# Fitting a minibinder to a BLUF domain-containing protein

How does a small protein cover a greasy helical surface while also satisfying the charged side chains around it? That is the problem posed by this site on a BLUF domain-containing protein from Novosphingobium. The starting design is a 63-residue minibinder that meets it with two helices.

Target sequence: MRLWKLSYTSVAVGSHDEALRQAHEICARSEDRNARIGVSSVLTLHRGRFAQVLEGPEDAVRAALRRIIGDPRHHSLTVLADAPLVSRRYGAWAMAYRDPRAFLSEQLDDILQQTADVVRAMKATWH

Starting binder: MSEDELLERVRAKVLREGRRLRAEAMRSGDPDAYLESMRDLVRRAREVIENYDDQELAERFLR

In silico complex, binder last:
């Protein structure tokens, strides 16, 4: 089964403090399921919005997203990434909360990798 | 400025400047300059994140 990455942002229901407690509760409750289905994931809460990255077999990641879409603790879900994945970033974590600063730092690494890939493709086209 | 606001503004700046740098690279046909500029942008953004209490550093990056 091909590795897949899905990521999304959504609007948290309730106050920031309640949403943060819910994020930690979600991580605790999802860990065993994600481990069984081969999904690794991180969740963050920032300015009233959840963001989550899911990595794993395509069918498992899509099934997880369907459950997440139905979760009443948030609304207005927007998919940010939906693509094949060469290797996991969060493979040590079936489900973990990631503070927003660490999450942004990791996104910056991904941006550099994507840039390097684009540059490699541009150079290859010259032949 | 709060940490949450700083992180959002840093993210927005990187994405906006990244789009501009890519467009410039396509016009000039210089992919090495694109990569170099993106490395510098990310390095500066990471420095702001790691030193979030340095308001002058953040202001300089976000201007």

All structures and binding effects here are computed, with no experimental measurements behind them. Each variant is built on and compared with the reference, the best design so far. Changes always refer to the binder.

## Helix 2 and the turn between the helices

Problem: What does R46->H do in helix 2?

Solution: Predicted affinity rises, and this variant becomes the reference. The arginine hydrogen-bonds to target S105 and forms a salt bridge with target D109. Histidine instead hydrogen-bonds to D109 and rests against target S105 and L108. Its compact ring may suit this boundary between polar and nonpolar surface.

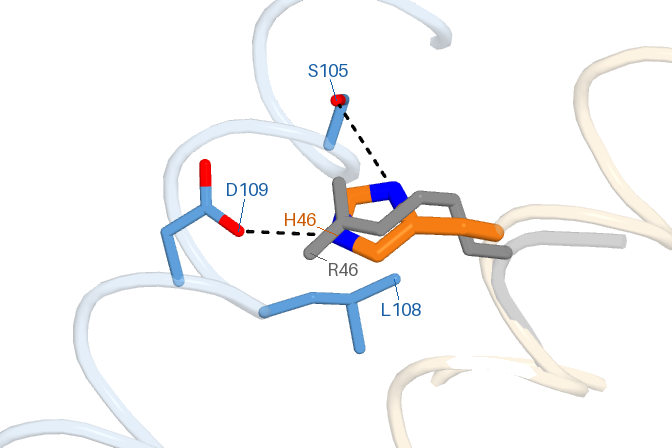
R46->H beside target S105, L108 and D109, with the old side chain gray, the new one orange and target residues blue. Here and below, any dashes link polar atoms that lie close in one sampled model; the discussion ignores those that don't recur across predictions.

Problem: How does D30->V fare in the connecting loop?

Solution: It is predicted to be severely damaging, leaving no reliable binding arrangement. The aspartate only grazes target W126, so contacts explain little. Branched, nonpolar valine may disturb the turn into helix 2.

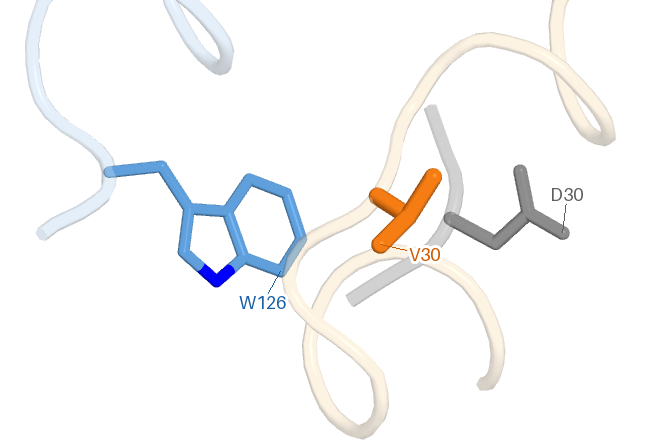
D30->V near target W126, overlaid on the reference pose.

Problem: What follows from A25->E/R39->L, one change in each helix?

Solution: Predicted affinity falls sharply, and the binder's placement becomes uncertain. In the reference, A25 brushes target W126 and R39 lies against target L112. Leucine seems a natural partner for L112, but its effect cannot be separated from that of the new glutamate.

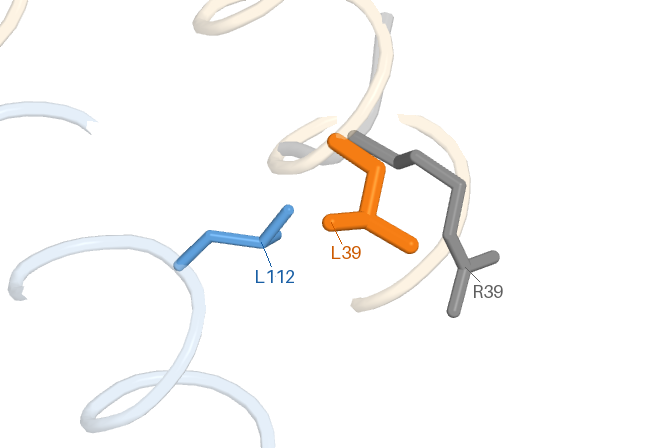
R39->L near target L112, overlaid on the reference pose.

## Along both helices

Problem: What about D4->W/A25->R, at opposite ends of helix 1?

Solution: The pair is predicted to be damaging. Tryptophan keeps the backbone hydrogen bond to target H46 but trades contact with target R47 for target A51, while binder R25 finds no lasting partner. Binder E8 also loses its salt bridge to R47, so weaker charge pairing may contribute.

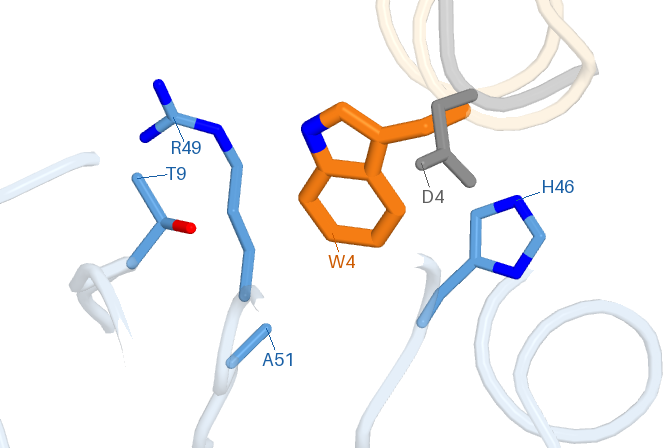
D4->W among target T9, H46, R49 and A51, with the old binder overlaid on the new pose.

Problem: How does the binder respond to A25->P/V42->Y/E50->S?

Solution: Predicted affinity drops steeply, with no dependable model of the complex. Binder V42 ordinarily sits against target L108, whereas A25 and E50 are marginal to the interface. Tyrosine could crowd the leucine, and proline could distort helix 1, but neither is tested alone.

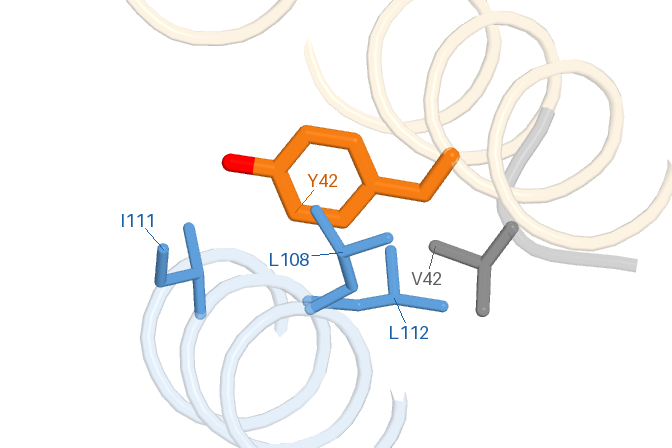
V42->Y with target L108, I111 and L112.

Problem: What happens with three nonpolar replacements, E8->L/R11->I/M38->L?

Solution: Together they are predicted to be highly damaging, and no credible pose emerges. In the reference, binder E8 pairs with target R47, R11 leans on target L104, and M38 meets target T115. Leucine cannot keep that salt bridge, though the other changes may also matter.

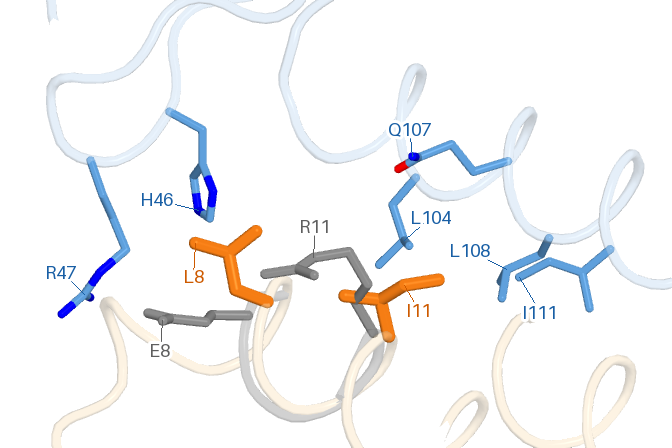
R11->I and E8->L near target H46, R47, L104, Q107, L108 and I111, overlaid on the reference pose.

Problem: What is the effect of L7->P/M26->L/L35->V, spread over both helices?

Solution: Predicted affinity falls a long way, and the pose is unresolved. Binder L7 normally nestles among target P100, R101 and L104; M26 meets target M122, and L35 meets target T115 and A116. Proline is a plausible culprit, since it removes a leucine and interrupts helical hydrogen bonding.

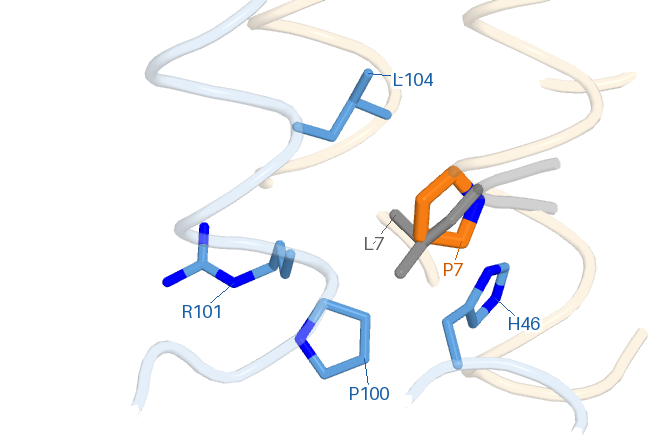
L7->P near target H46, P100, R101 and L104, overlaid on the reference pose.

Problem: Where does E8->D/P31->A, early in each helix, leave the design?

Solution: The pair is predicted to be advantageous and enters the reference. Aspartate keeps the salt bridge to target R47 and adds a hydrogen bond to target H46, which binder L7 now touches too. Alanine retains proline's contacts with target V119, M122 and K123, though not W126. The shorter acid may fit better, but either change could carry the gain.

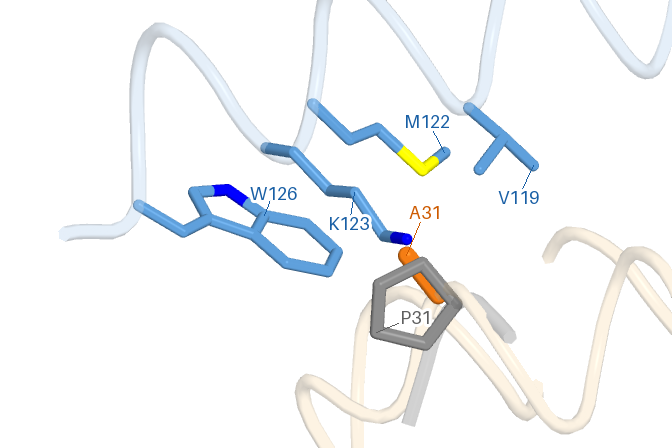
P31->A beside target V119, M122, K123 and W126.

## Opposite the target's C-terminal stretch

Problem: What does R22->Y do late in helix 1?

Solution: Predicted affinity holds about steady, so the reference stays. Arginine only skims target V118, while tyrosine lies against both V118 and target M122. The ring suits these nonpolar residues, yet added contact alone brings no clear benefit.

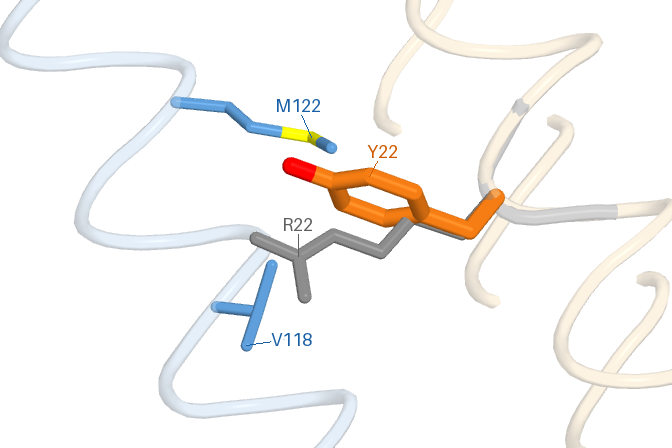
R22->Y with target V118 and M122.

Problem: What if it comes as part of E5->D/R11->L/R22->Y?

Solution: Predicted affinity rises, and all three changes carry forward. Binder D5 turns a glancing contact with target R47 into a salt bridge. L11 keeps the contact with target L104 and adds target Q107, while Y22 again covers target V118 and M122. Since tyrosine alone is neutral, the gain probably involves the new charge pair, the leucine, or both.

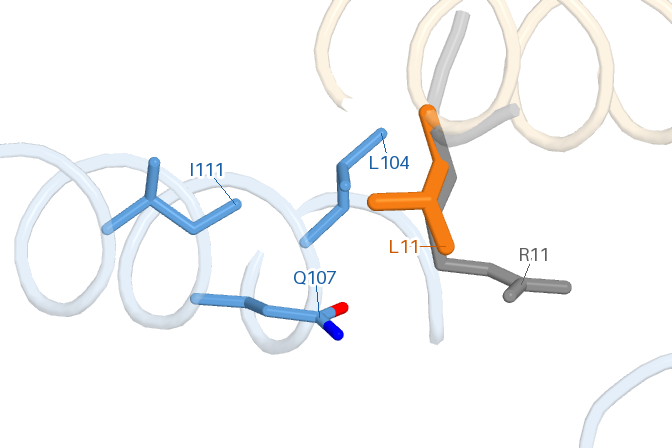
R11->L with target L104, Q107 and I111.

Problem: How does Y22->K/Y34->L, replacing a tyrosine in each helix, turn out?

Solution: It is predicted to be tolerated but is not adopted. Lysine gives up target V118 and M122 and just reaches target T115. Leucine keeps T115 and target V119 while losing M122. Apparently this patch does not require aromatic rings.

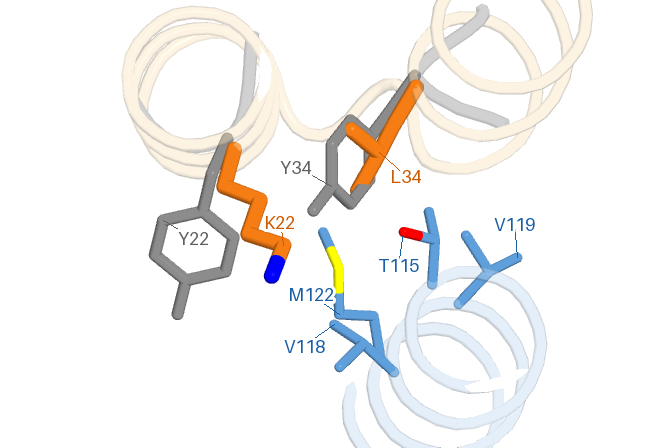
Y34->L and Y22->K with target T115, V118, V119 and M122.

Problem: What comes of R39->M/E50->F/Y52->A, in and after helix 2?

Solution: Predicted affinity is little changed, and the reference stands. Methionine preserves the contact with target L112. Phenylalanine settles against target R101 and S105, while alanine abandons tyrosine's contact with R101. Binder H46 gains hydrogen bonds to S105, but binder E3 loses its salt bridge to R101, so gains and losses may cancel.

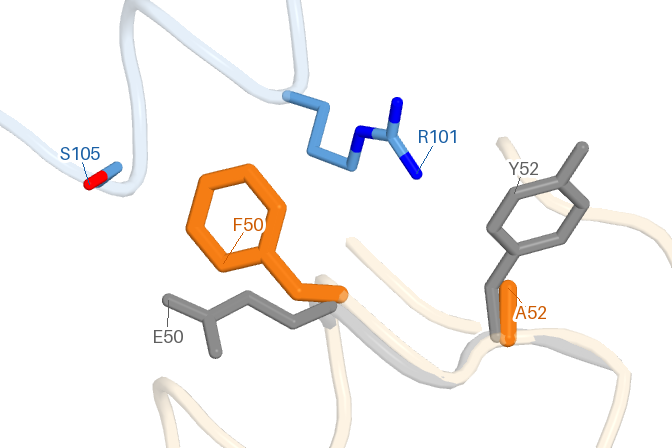
E50->F and Y52->A near target R101 and S105.

Problem: What does D30->S do in the loop?

Solution: It is predicted to be tolerated, without displacing the reference. Serine, like aspartate, only brushes target W126. Given the earlier valine result, the turn seems to prefer a small polar residue, charged or not.

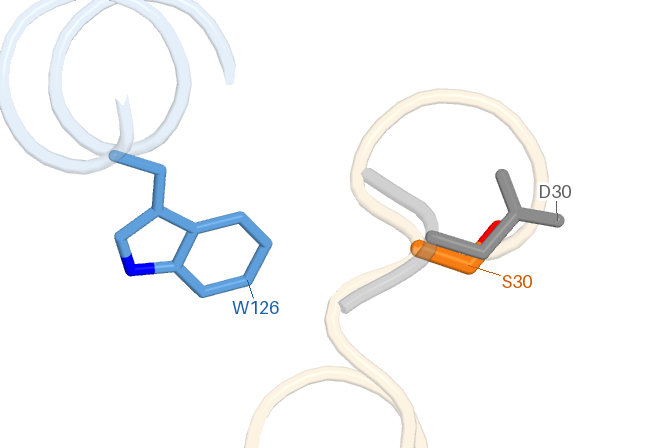
D30->S near target W126.

## The two ends of the interface

Problem: What happens when two helix 1 changes join it, in D4->R/V10->D/D30->S?

Solution: Predicted affinity falls sharply. Binder position 4 loses target H46 and R47, position 10 loses target L104, and the pose shifts, pulling binder E3 and L7 off target R101. Serine is neutral alone, which points to helix 1: arginine may repel R47, and aspartate is a poor partner for leucine.

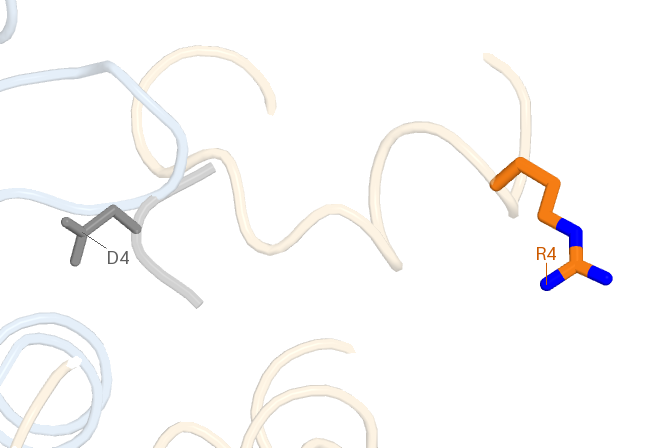
D4->R, with the old binder overlaid on the new pose and no target residue near enough to draw.

Problem: How does the design fare with E3->S/D8->A/E50->V?

Solution: This set is predicted to be very damaging. Serine loses the salt bridge to target R101, and alanine loses the bonds to target H46 and R47. Binder D5 also parts from R47, while position 50 stays marginal. The loss probably reflects weakened charge pairing along helix 1.

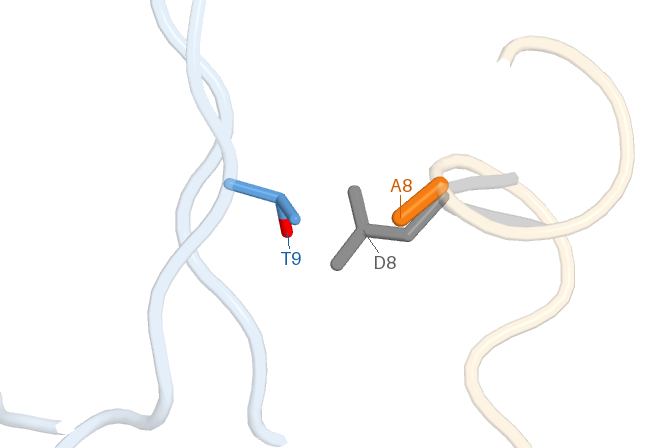
D8->A near target T9, with the old binder overlaid on the new pose.

Problem: What does A31->Y do at the start of helix 2?

Solution: Predicted affinity stays roughly level, and the change is not kept. Alanine touches target M122 and W126; tyrosine touches target V119, M122 and K123. Binder M26 gains contact with M122 as binder Y22 and Y34 lose it, suggesting that the ring merely redistributes packing.

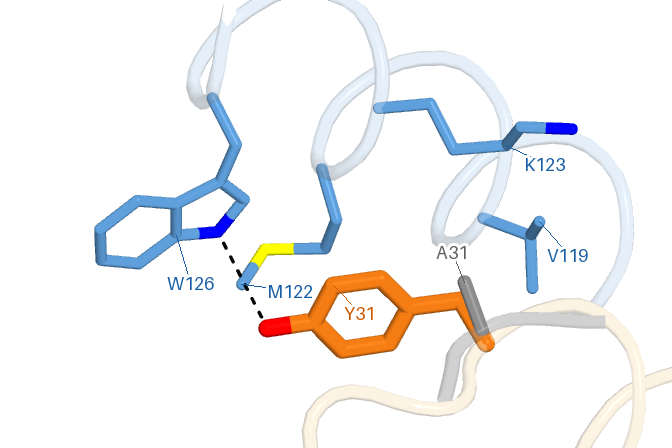
A31->Y with target V119, M122, K123 and W126.

## What this target wants from a binder

The best design carries E5->D/E8->D/R11->L/R22->Y/P31->A/R46->H. Its predicted affinity is far above that of the start, and its interface is modelled with confidence.

Final binder: MSEDDLLDRVLAKVLREGRRLYAEAMRSGDADAYLESMRDLVRRAHEVIENYDDQELAERFLR

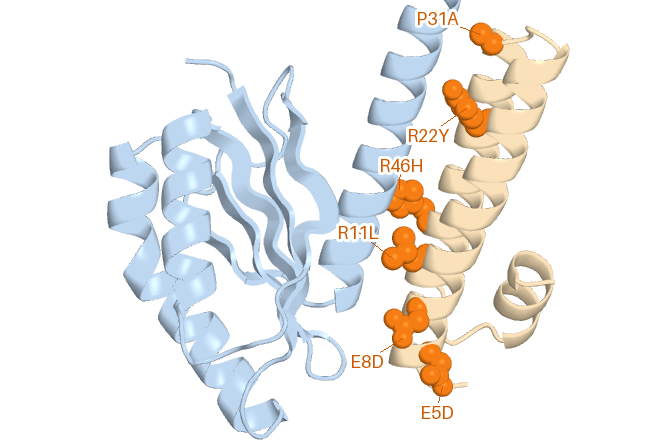
The final complex, with the target pale blue, the binder pale orange and side chains that differ from the start as orange spheres.

The predictions favor an acidic start to helix 1, with binder E3 facing target R101 and binder D4, D5 and D8 around target H46 and R47. Along the middle they favor nonpolar side chains: binder L7, V10 and L11 on target L104, V14, V42 and A45 on target L108, and L35 and M38 on target T115. Histidine is preferred to arginine at binder position 46, where it meets both target L108 and D109.

The patch around target V118, V119 and M122 is more permissive, accepting different sizes at binder positions 22, 31 and 34. Binder position 30 favors a small polar residue over valine. The predictions also argue against stripping acids from helix 1, putting charge at position 10 or placing proline within a helix, although these warnings come from combined changes.